Notes on a VH/VL binder for a DUF3617 family protein

These notes follow one antibody Fv, a VH and a VL domain, as it was changed step by step against a DUF3617 family protein from Methylobacterium aquaticum. Every structure and every binding effect described here was computed, not measured. Each variant was compared with the best design so far. Residues are numbered sequentially along each chain.

Target sequence: MIAALALMTTPVLAADPGFVGTWASSSKACKANPNVTGNAAFVIDRAAMYGNEWQCEIKNTVLTGEGGWRVGLACASEGDEYKRRVVWRLVGEKLHQVEGGKIATFTRCAMGDYRGHPKG

Starting binder, VH then VL: VH: EVQLVESGGGLVQPGGSLRLSCAASGFTVSNDFMTWVRQAPGKGLEWIGYIDPDDGDAYYASWAKSRSTISRDTSKNTVYLQMGSLRAEDMAVYYCARDDLGDPGYLDAWGQGTTVTVSS VL: AIRMTQSPSSFSASTGDRVTITCQASESIDEGLSWYQQKPGKAPKLLIYYAKYLQSGVPSRFSGSGSGTDFTLTISSLQPEDFATYYCAQAFDESRNQFVFGGGTKVEIK

Modelled complex:
Amino acid sequence: MIAALALMTTPVLAADPGFVGTWASSSKACKANPNVTGNAAFVIDRAAMYGNEWQCEIKNTVLTGEGGWRVGLACASEGDEYKRRVVWRLVGEKLHQVEGGKIATFTRCAMGDYRGHPKG
Amino acid sequence: EVQLVESGGGLVQPGGSLRLSCAASGFTVSNDFMTWVRQAPGKGLEWIGYIDPDDGDAYYASWAKSRSTISRDTSKNTVYLQMGSLRAEDMAVYYCARDDLGDPGYLDAWGQGTTVTVSS
Amino acid sequence: AIRMTQSPSSFSASTGDRVTITCQASESIDEGLSWYQQKPGKAPKLLIYYAKYLQSGVPSRFSGSGSGTDFTLTISSLQPEDFATYYCAQAFDESRNQFVFGGGTKVEIK
């Protein structure tokens, strides 16, 4: 006689933040081979930002005015660990990234365009 | 609904000190960059310093660093400026301002200012 | 340290005029520039952030342009309430640990 009362409540999933996606500096970079150039696609998900041979953990996210996010990143590359802080904001279909007062603009890539190593 | 109210201005003697308060409402001071700016009579705007929301560390203009302290009391939702070794050129209106964009330098809300007069 | 130079320092204009104010940085600041309006006896008010984006609640007759070292604030049709002093500012530069205002441009109504 099996009396399993496993109450599995389905969690209500929040929508992904707007910065989630596959990104690159240009449509050409979306298709680039990451083993040939560092200017290729990268991924932002809920927990991480990563490319072919680098990764950052998202440590915290604070909403800002004008629909932005201030994001603390803990990054690792070749045994070095370092922190970054960026502001992400969607402007039209582009992702703006402000870091140290510098603005970078990224275009959205198709999900399968990322050809780098999987997140670790 | 966002408001910043500076207080603590008045007449001070040369060589004396001041302690200004900035009471905030409509937002939490520990979430945003909080900045002090001053304006001498008939002159332009001059940055004094700011407090970083994430770690509470303060950063100062080079001229202010040796004699200024910016701090906050999150339980009172208040930011402070303390400045010593006052001189005639310190006579000014002192403004408190907020930066809601996630990096310092885009002051989207300002108080009305408090006036500091340095006796001759 | 970076210097921000505004021109002209002052001028007079009539209601309806197209007004242009310039700001020049001594070194490239990319798009890290803001514009403020200050009326007599009042605190400054943010108009433009990241060189060209209009702050919420600012009339559409205001616009900003430029990148690098040369920036412009334009008022397409000057109104009586636009009599004020305008300041540009380099946003915080982490590498230099500074935030710098320009000297201001006073716009007087004829």

The site on the target was mostly strand surface, with a loop at G100 and G101. It mixed three arginines (R70, R85, R89), one acid at E66, a greasy patch including V87, V98 and I103, and a lysine, K102. In the starting model, VH covered R70 and R85 with acidic residues of its second CDR loop, while VL lay over E66, the greasy patch and K102.

The first variant carried four changes: L to P at position 101 of VH, and D to N at 30, D to N at 93 and F to P at 99, all in VL. VH L101, in the third CDR loop, packed against target E66 and made a backbone hydrogen bond to R89. VL D30 formed a salt bridge with K102, and VL D93 and F99 had no steady contact. Were the binder to take on this set, the predicted result would be a large loss of binding, so the starting design was kept. The model gave no reliable placement for the variant, so no new contacts can be read. Proline's rigid ring and the lost charge at VL 30 may both have hurt.

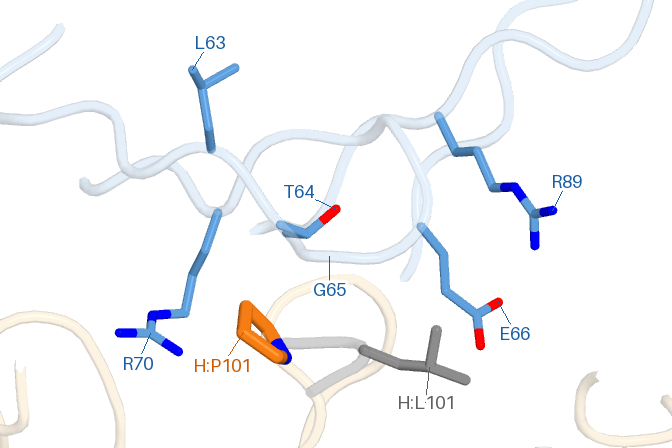
VH L101P near target residues L63, T64, G65, E66, R70 and R89, with the old side chain gray, the new one orange and the target's residues blue. In every panel, a dashed line is a polar contact in that particular model; the description keeps to bonds found in a majority of the models.

Next came a single change, N to Y at position 31 of VH, in the first CDR loop. N31 made a backbone hydrogen bond to target R70. The change was predicted to render the binder much less potent at binding the target, and it was dropped. Again the modelled placement was unreliable. The larger tyrosine may have crowded the loop, though the contacts cannot show this.

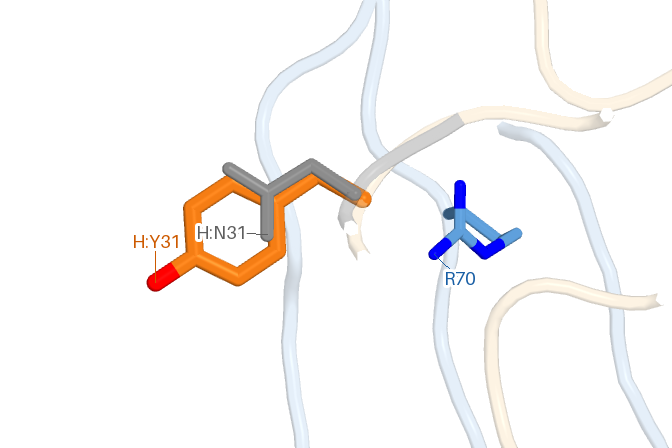
VH N31Y near target R70, with the variant laid onto the earlier design's pose.

Another variant combined F to M at 33 and L to I at 101 in VH with Y to I at 49 and Y to T at 50 in VL. VH F33 lightly touched target R70 and R85, and L101 had its contacts with E66 and R89. VL Y49 packed on E66 and hydrogen-bonded to it, while Y50 packed on V98 and I103. With these changes, the overall complex was predicted to be much more loosely bound, and the earlier design stood. No dependable pose emerged. Three aromatic side chains went at once, which may have cost contact area, but no one change can be blamed.

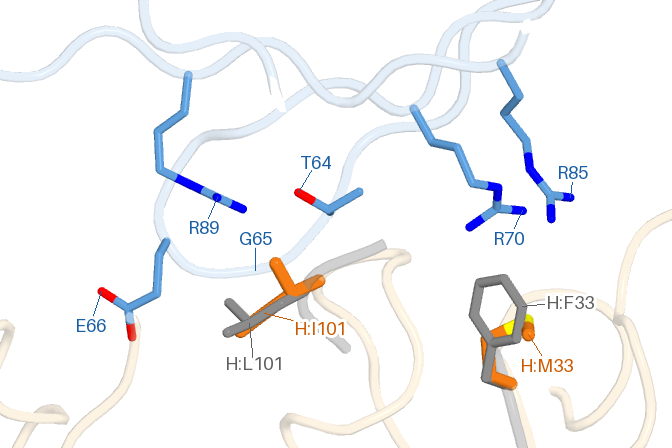
VH L101I and F33M near target residues T64, G65, E66, R70, R85 and R89, with the variant laid onto the earlier design's pose.

The following set was L to V at 101 and D to W at 103 in VH, with D to S at 30 and Y to L at 49 in VL. VH D103 only grazed target V87 and V98. The other three held the contacts already described: L101 with E66 and R89, D30 with K102, Y49 with E66. Predicted call: strongly reduces binding. The best design so far was unchanged. The pose was too uncertain to interpret, but serine cannot replace aspartate's charge opposite K102, nor leucine tyrosine's hydrogen bond to E66.

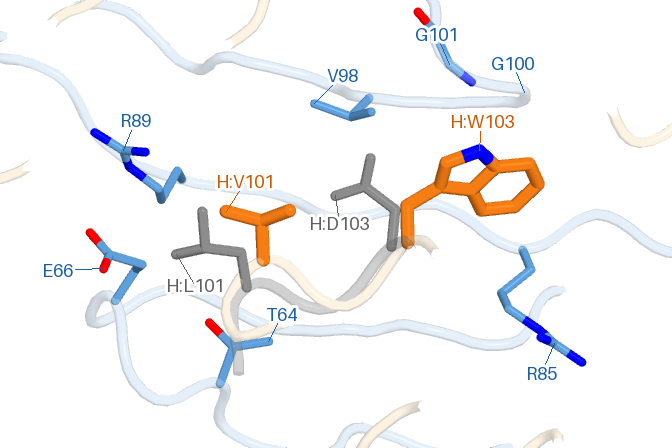
VH D103W and L101V near target residues T64, E66, R85, R89, V98, G100 and G101.

Then D became E at position 103 of VH, while VL took D to Y at 30, F to S at 92 and D to N at 93. The old VH D103 grazed V87 and V98, VL D30 paired with K102, F92 brushed G101, and D93 had no steady contact. The predicted affinity conferred by this set far exceeded that of the best design so far, and all four changes were carried forward. VH E103 now packed on E99 and G100, and its side chain hydrogen-bonded to the backbone of G100 and G101. VL Y30 packed on K102 without the salt bridge, and S92 and N93 touched the glycine loop lightly. The unchanged VL E31 gained contacts with G101 and I103, while Y53 lost its packing on H96. Glutamate's extra length may have helped it reach the loop, but the four changes were not separated.

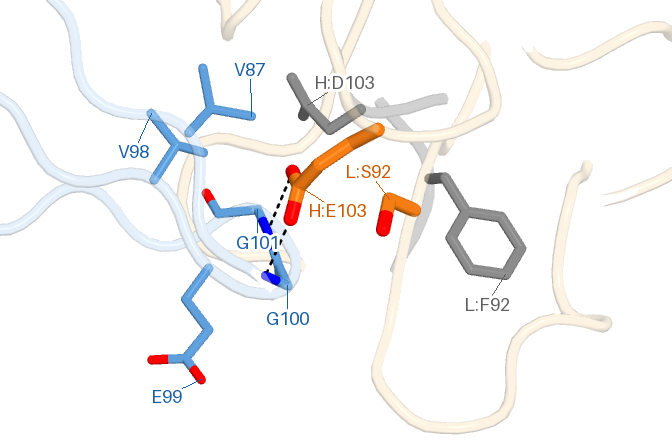
VH D103E and VL F92S near target residues V87, V98, E99, G100 and G101.

On this new base, a variant took N to Q at 31 and D to Q at 52 in VH, with Y to L at 50 and L to N at 54 in VL. VH N31 still held R70 through its backbone, and D52 made a salt bridge with R85. VL Y50 packed on V98 and I103, and L54 had no steady contact. Under these changes, the interface with the target was predicted to become much weaker, and they were set aside. The pose was not trustworthy. Glutamine has no charge to offer R85, a likely part of the loss.

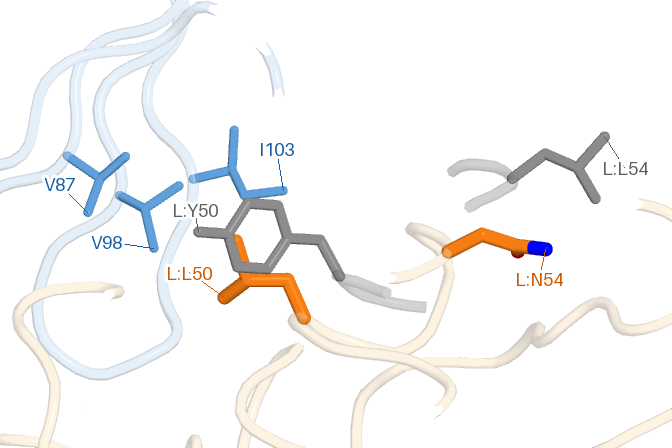
VL Y50L and L54N near target residues V87, V98 and I103.

The next set was E to D at 103 in VH, with Y to N at 30, E to S at 31 and S to Y at 92 in VL. VH E103 held the glycine loop and E99, and VL Y30 packed on K102. VL E31 bonded to G101 and I103 and packed on I103, while S92 lightly touched G100 and G101. Were the binder to adopt these changes, the predicted result would be a large loss of binding, so none was kept. No firm placement was found. The shorter aspartate may not reach as far as glutamate, but three other changes came with it.

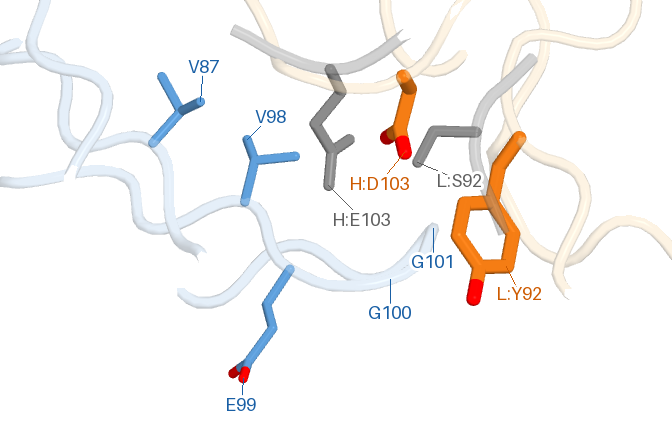
VH E103D and VL S92Y near target residues V87, V98, E99, G100 and G101.

Another four were F to L at 33, D to N at 52 and L to Y at 101 in VH, with Y to K at 30 in VL. At this stage VH F33 packed on R85, D52 held its salt bridge with R85, and L101 packed on G65 and E66. VL Y30 packed on K102. The set was predicted to render the binder much less potent at binding the target, and the best design so far remained. The model could not place it reliably. Lysine facing K102 would set like charges together, and asparagine would give up the charge opposite R85.

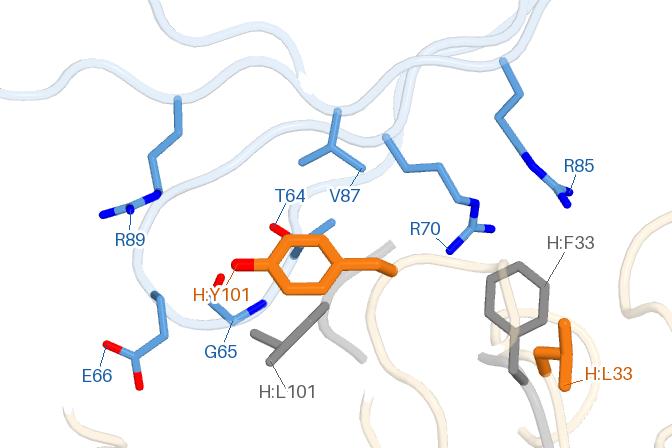
VH L101Y and F33L near target residues T64, G65, E66, R70, R85, V87 and R89, with the variant laid onto the earlier design's pose.

A further variant had D to N at 52, G to E at 102 and E to Y at 103 in VH, plus G to N at 32 in VL. D52 paired with R85, G102 lightly touched T64, R70, R85 and V87, and E103 held the glycine loop. VL G32 made a backbone-to-backbone hydrogen bond with G101. With this set, the overall complex was predicted to be much more loosely bound, and it was not adopted. Without a clear pose, the cause stays open, though both glycine positions gained bulk where space may be short.

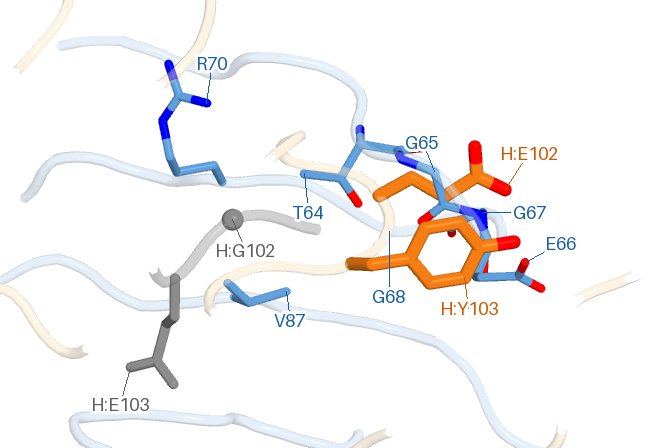
VH E103Y and G102E near target residues T64, G65, E66, G67, G68, R70 and V87, with the variant laid onto the earlier design's pose.

A single change tested D to Y at position 52 of VH, the residue in a salt bridge with R85. Predicted call: reduces binding, plainly rather than drastically. Aspartate stayed. Y52 packed on R85 but had no charge to pair with it, which probably explains much of the loss. F33 also lost its packing on R85, and VL S56 a backbone hydrogen bond to E66.

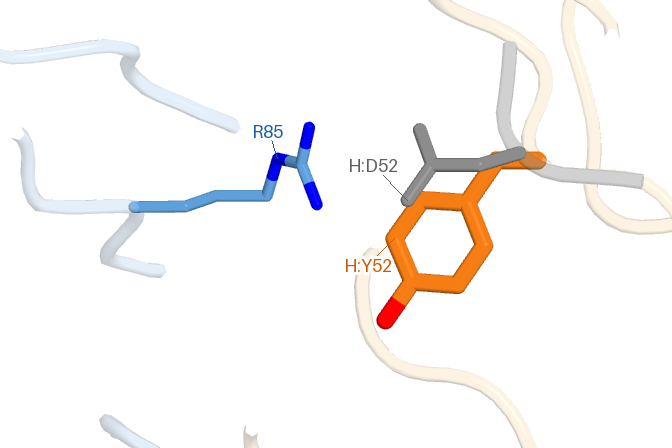
VH D52Y near target R85.

In VL, Y to W at position 50 was tried alone. Y50, in the second CDR loop, packed on V98 and I103. The predicted affinity conferred by this change roughly equaled that of the best design so far, so tyrosine was kept. W50 packed on V87, R89 and V98 but no longer on I103. One aromatic contact set seems to have been traded for another.

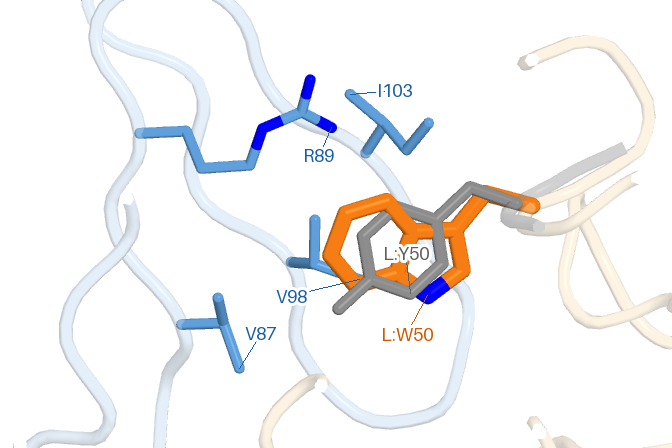
VL Y50W near target residues V87, R89, V98 and I103.

Next, also alone, was Q to R at position 55 of VL, where Q55 only grazed target E66. Under this change, the interface with the target was predicted to become stronger, and arginine was carried forward. R55 packed on E66 and formed a salt bridge with it, and the neighboring Y49 gained a hydrogen bond to R89. Opposite charges are the likely reason.

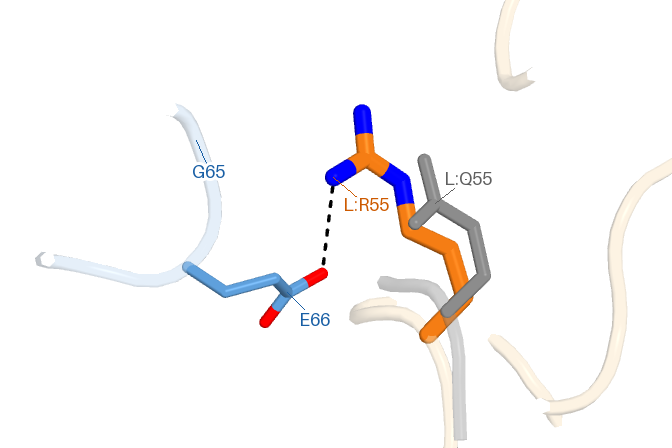
VL Q55R near target residues G65 and E66.

The same acid was approached from VH with L to R at position 101, where L101 packed on G65 and E66. Were the binder to take on this change, the predicted result would be a plain loss of binding, so leucine stayed. R101 did form a salt bridge with E66, but VL R55 lost its own. VH P53 stopped packing on R70, and E103 on E99. Two arginines were perhaps competing for one glutamate.

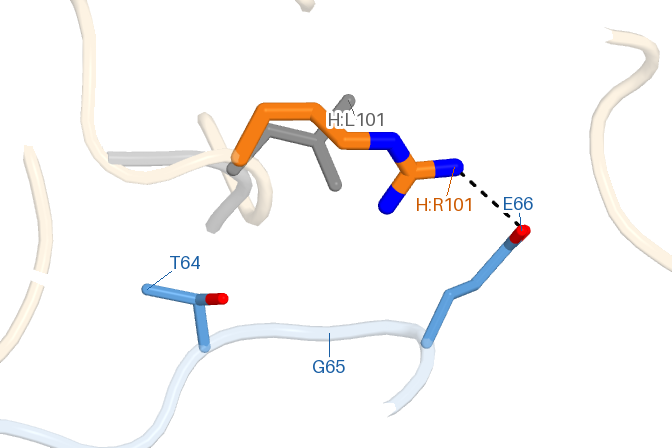
VH L101R near target residues T64, G65 and E66.

Another variant joined D to L at 100 and G to T at 102 in VH with G to N at 32 and Y to H at 53 in VL. D100 shared a backbone-to-backbone hydrogen bond with G65, and G102 grazed T64, R70 and V87. VL G32 had its backbone bond with G101, and Y53 lightly touched R89, V91, H96 and I103. These changes were predicted to render the binder much less potent at binding the target, and all were dropped. With no reliable pose, the contacts do not say which change mattered.

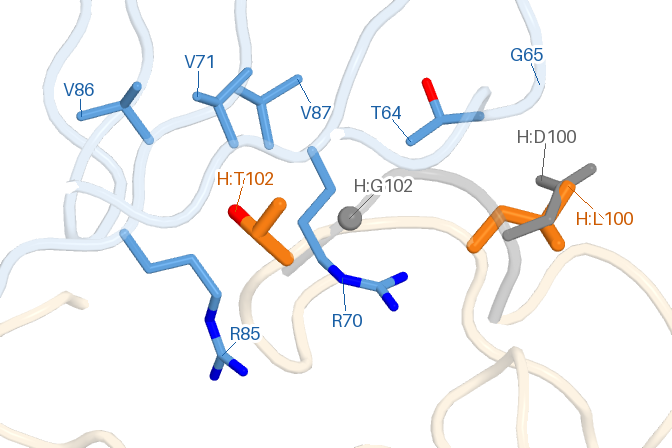
VH G102T and D100L near target residues T64, G65, R70, V71, R85, V86 and V87, with the variant laid onto the earlier design's pose.

The next set was D to S at 108 in VH, with Y to D at 30, E to Y at 31 and Y to W at 50 in VL. VH D108 had no steady contact, and VL Y30 packed on K102. VL E31 bonded to G101 and I103, and Y50 packed on V98 and I103. With these changes, the overall complex was predicted to be more tightly bound, and all four were carried forward. VL D30 packed on K102 and restored the salt bridge. Y31 kept the backbone bond to G101 and the packing on I103, while W50 covered V87, R89 and V98. VH S108 still made no steady contact. There were costs: R55 lost its salt bridge with E66, E103 its packing on E99, and G32 its bond with G101. The regained charge pair may have helped, but the gain belongs to the set.

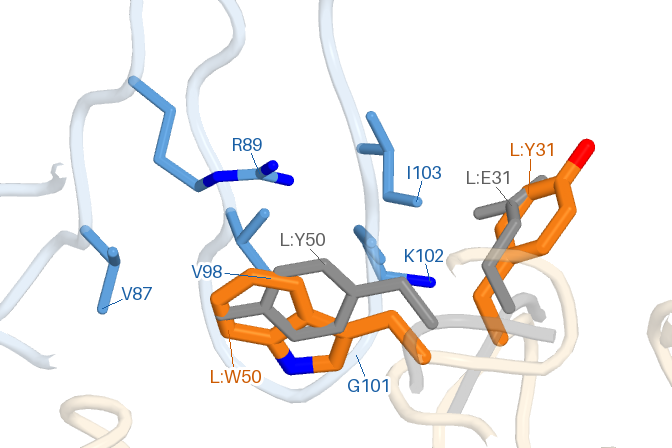
VL Y50W and E31Y near target residues V87, R89, V98, G101, K102 and I103.

A variant on this base took N to W at 31, D to S at 52 and L to F at 101 in VH, with Y to F at 31 in VL. VH N31 held R70 by its backbone, D52 paired with R85, and L101 packed on G65 and E66. VL Y31 bonded to G101 and packed on I103. Predicted call: strongly reduces binding, and the set was rejected. W31 and F31 kept the contacts of the residues they replaced, and F101 still packed on E66. S52, however, had no steady contact, and D54 lost its salt bridge with R70. Lost charge pairing with the arginines is the likeliest reason.

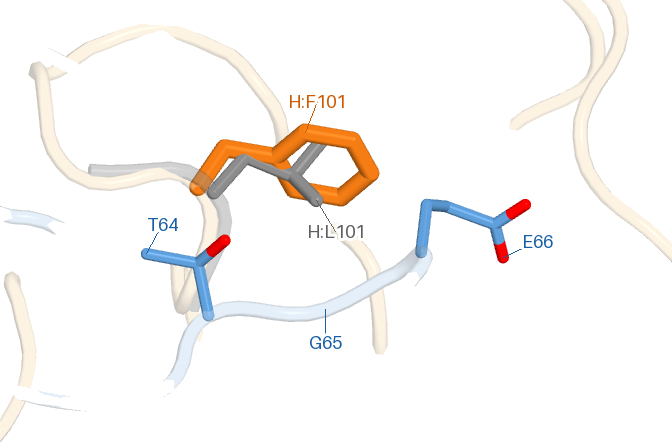
VH L101F near target residues T64, G65 and E66.

Then came D to G at 54 and L to Y at 101 in VH, with Y to W at 31 and G to P at 32 in VL. D54 made salt bridges with R70 and R85, and L101 packed on G65 and E66. VL Y31 held G101 and I103, while G32 only touched G101 lightly. The predicted affinity conferred by this set trailed far behind that of the best design so far, which was kept. G54 merely brushed R85. Y101 packed on E66 and hydrogen-bonded to it, but W31 lost the backbone bond to G101 and moved off I103. Removing an acid that served two arginines probably cost the most, though the changes were not separated.

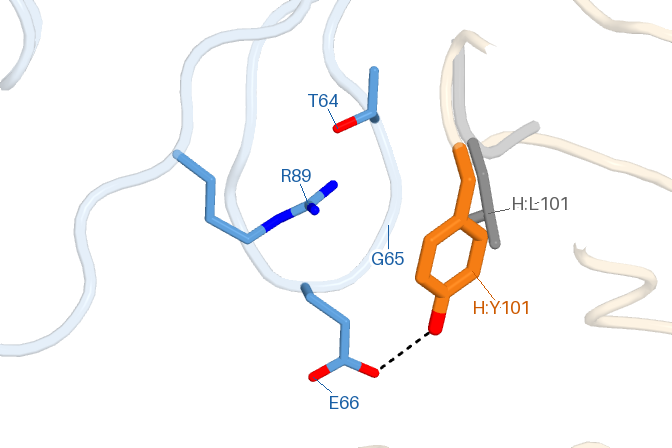
VH L101Y near target residues T64, G65, E66 and R89.

The overall best was therefore the variant that brought in VH S108 and VL D30, Y31 and W50, on top of the earlier gains at VH E103 and VL R55, S92 and N93. It was predicted to bind far better than the starting design.

Final binder, VH then VL: VH: EVQLVESGGGLVQPGGSLRLSCAASGFTVSNDFMTWVRQAPGKGLEWIGYIDPDDGDAYYASWAKSRSTISRDTSKNTVYLQMGSLRAEDMAVYYCARDDLGEPGYLSAWGQGTTVTVSS VL: AIRMTQSPSSFSASTGDRVTITCQASESIDYGLSWYQQKPGKAPKLLIYWAKYLRSGVPSRFSGSGSGTDFTLTISSLQPEDFATYYCAQASNESRNQFVFGGGTKVEIK

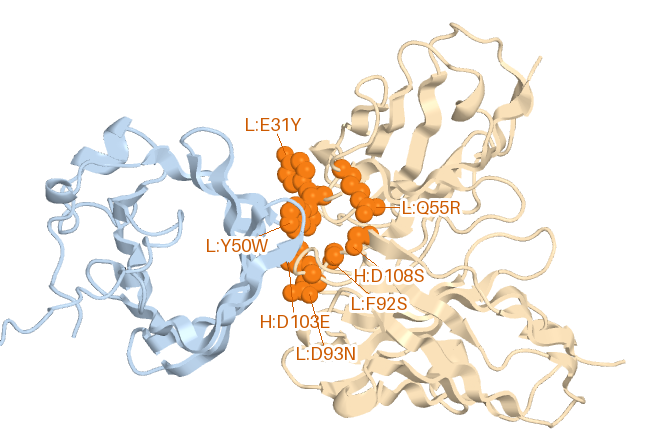
The whole final complex, with the target pale blue, the binder pale orange, and the side chains that differ from the start shown as orange spheres.

What does this target want from a binder? The predictions favor acids in the second CDR loop of VH. D52 faces R85, and D54 faces both R70 and R85. Every replacement tried at either position was predicted to lose, and Y at 52 did so alone. At VH 31, N is the safe choice, since Y alone was predicted to be very costly. At VH 101, leucine outlasted every substitute, but only arginine was tested there by itself. VH 103 favors glutamate, whose side chain can bond to the backbone of the glycine loop, though its gain came in company.

In VL, the predictions favor arginine at 55 near E66, the clearest single gain, even though its salt bridge was absent from the final model. Position 50 suits a large aromatic, with Y and W about equal when swapped alone. Position 30 suits D opposite K102. Y also served there within a winning set, while K, N and S appeared only in losing ones. Y at 31 covers I103 and bonds to G101 through its backbone.

What to avoid, on these predictions, is neutralizing the acids that face R70 and R85, or bringing a second arginine to E66. Bulk at the glycines, VH 102 and VL 32, is also suspect, though it was tried only alongside other changes. One feature remains untested: VL R96 sits close to R85, like charge near like charge.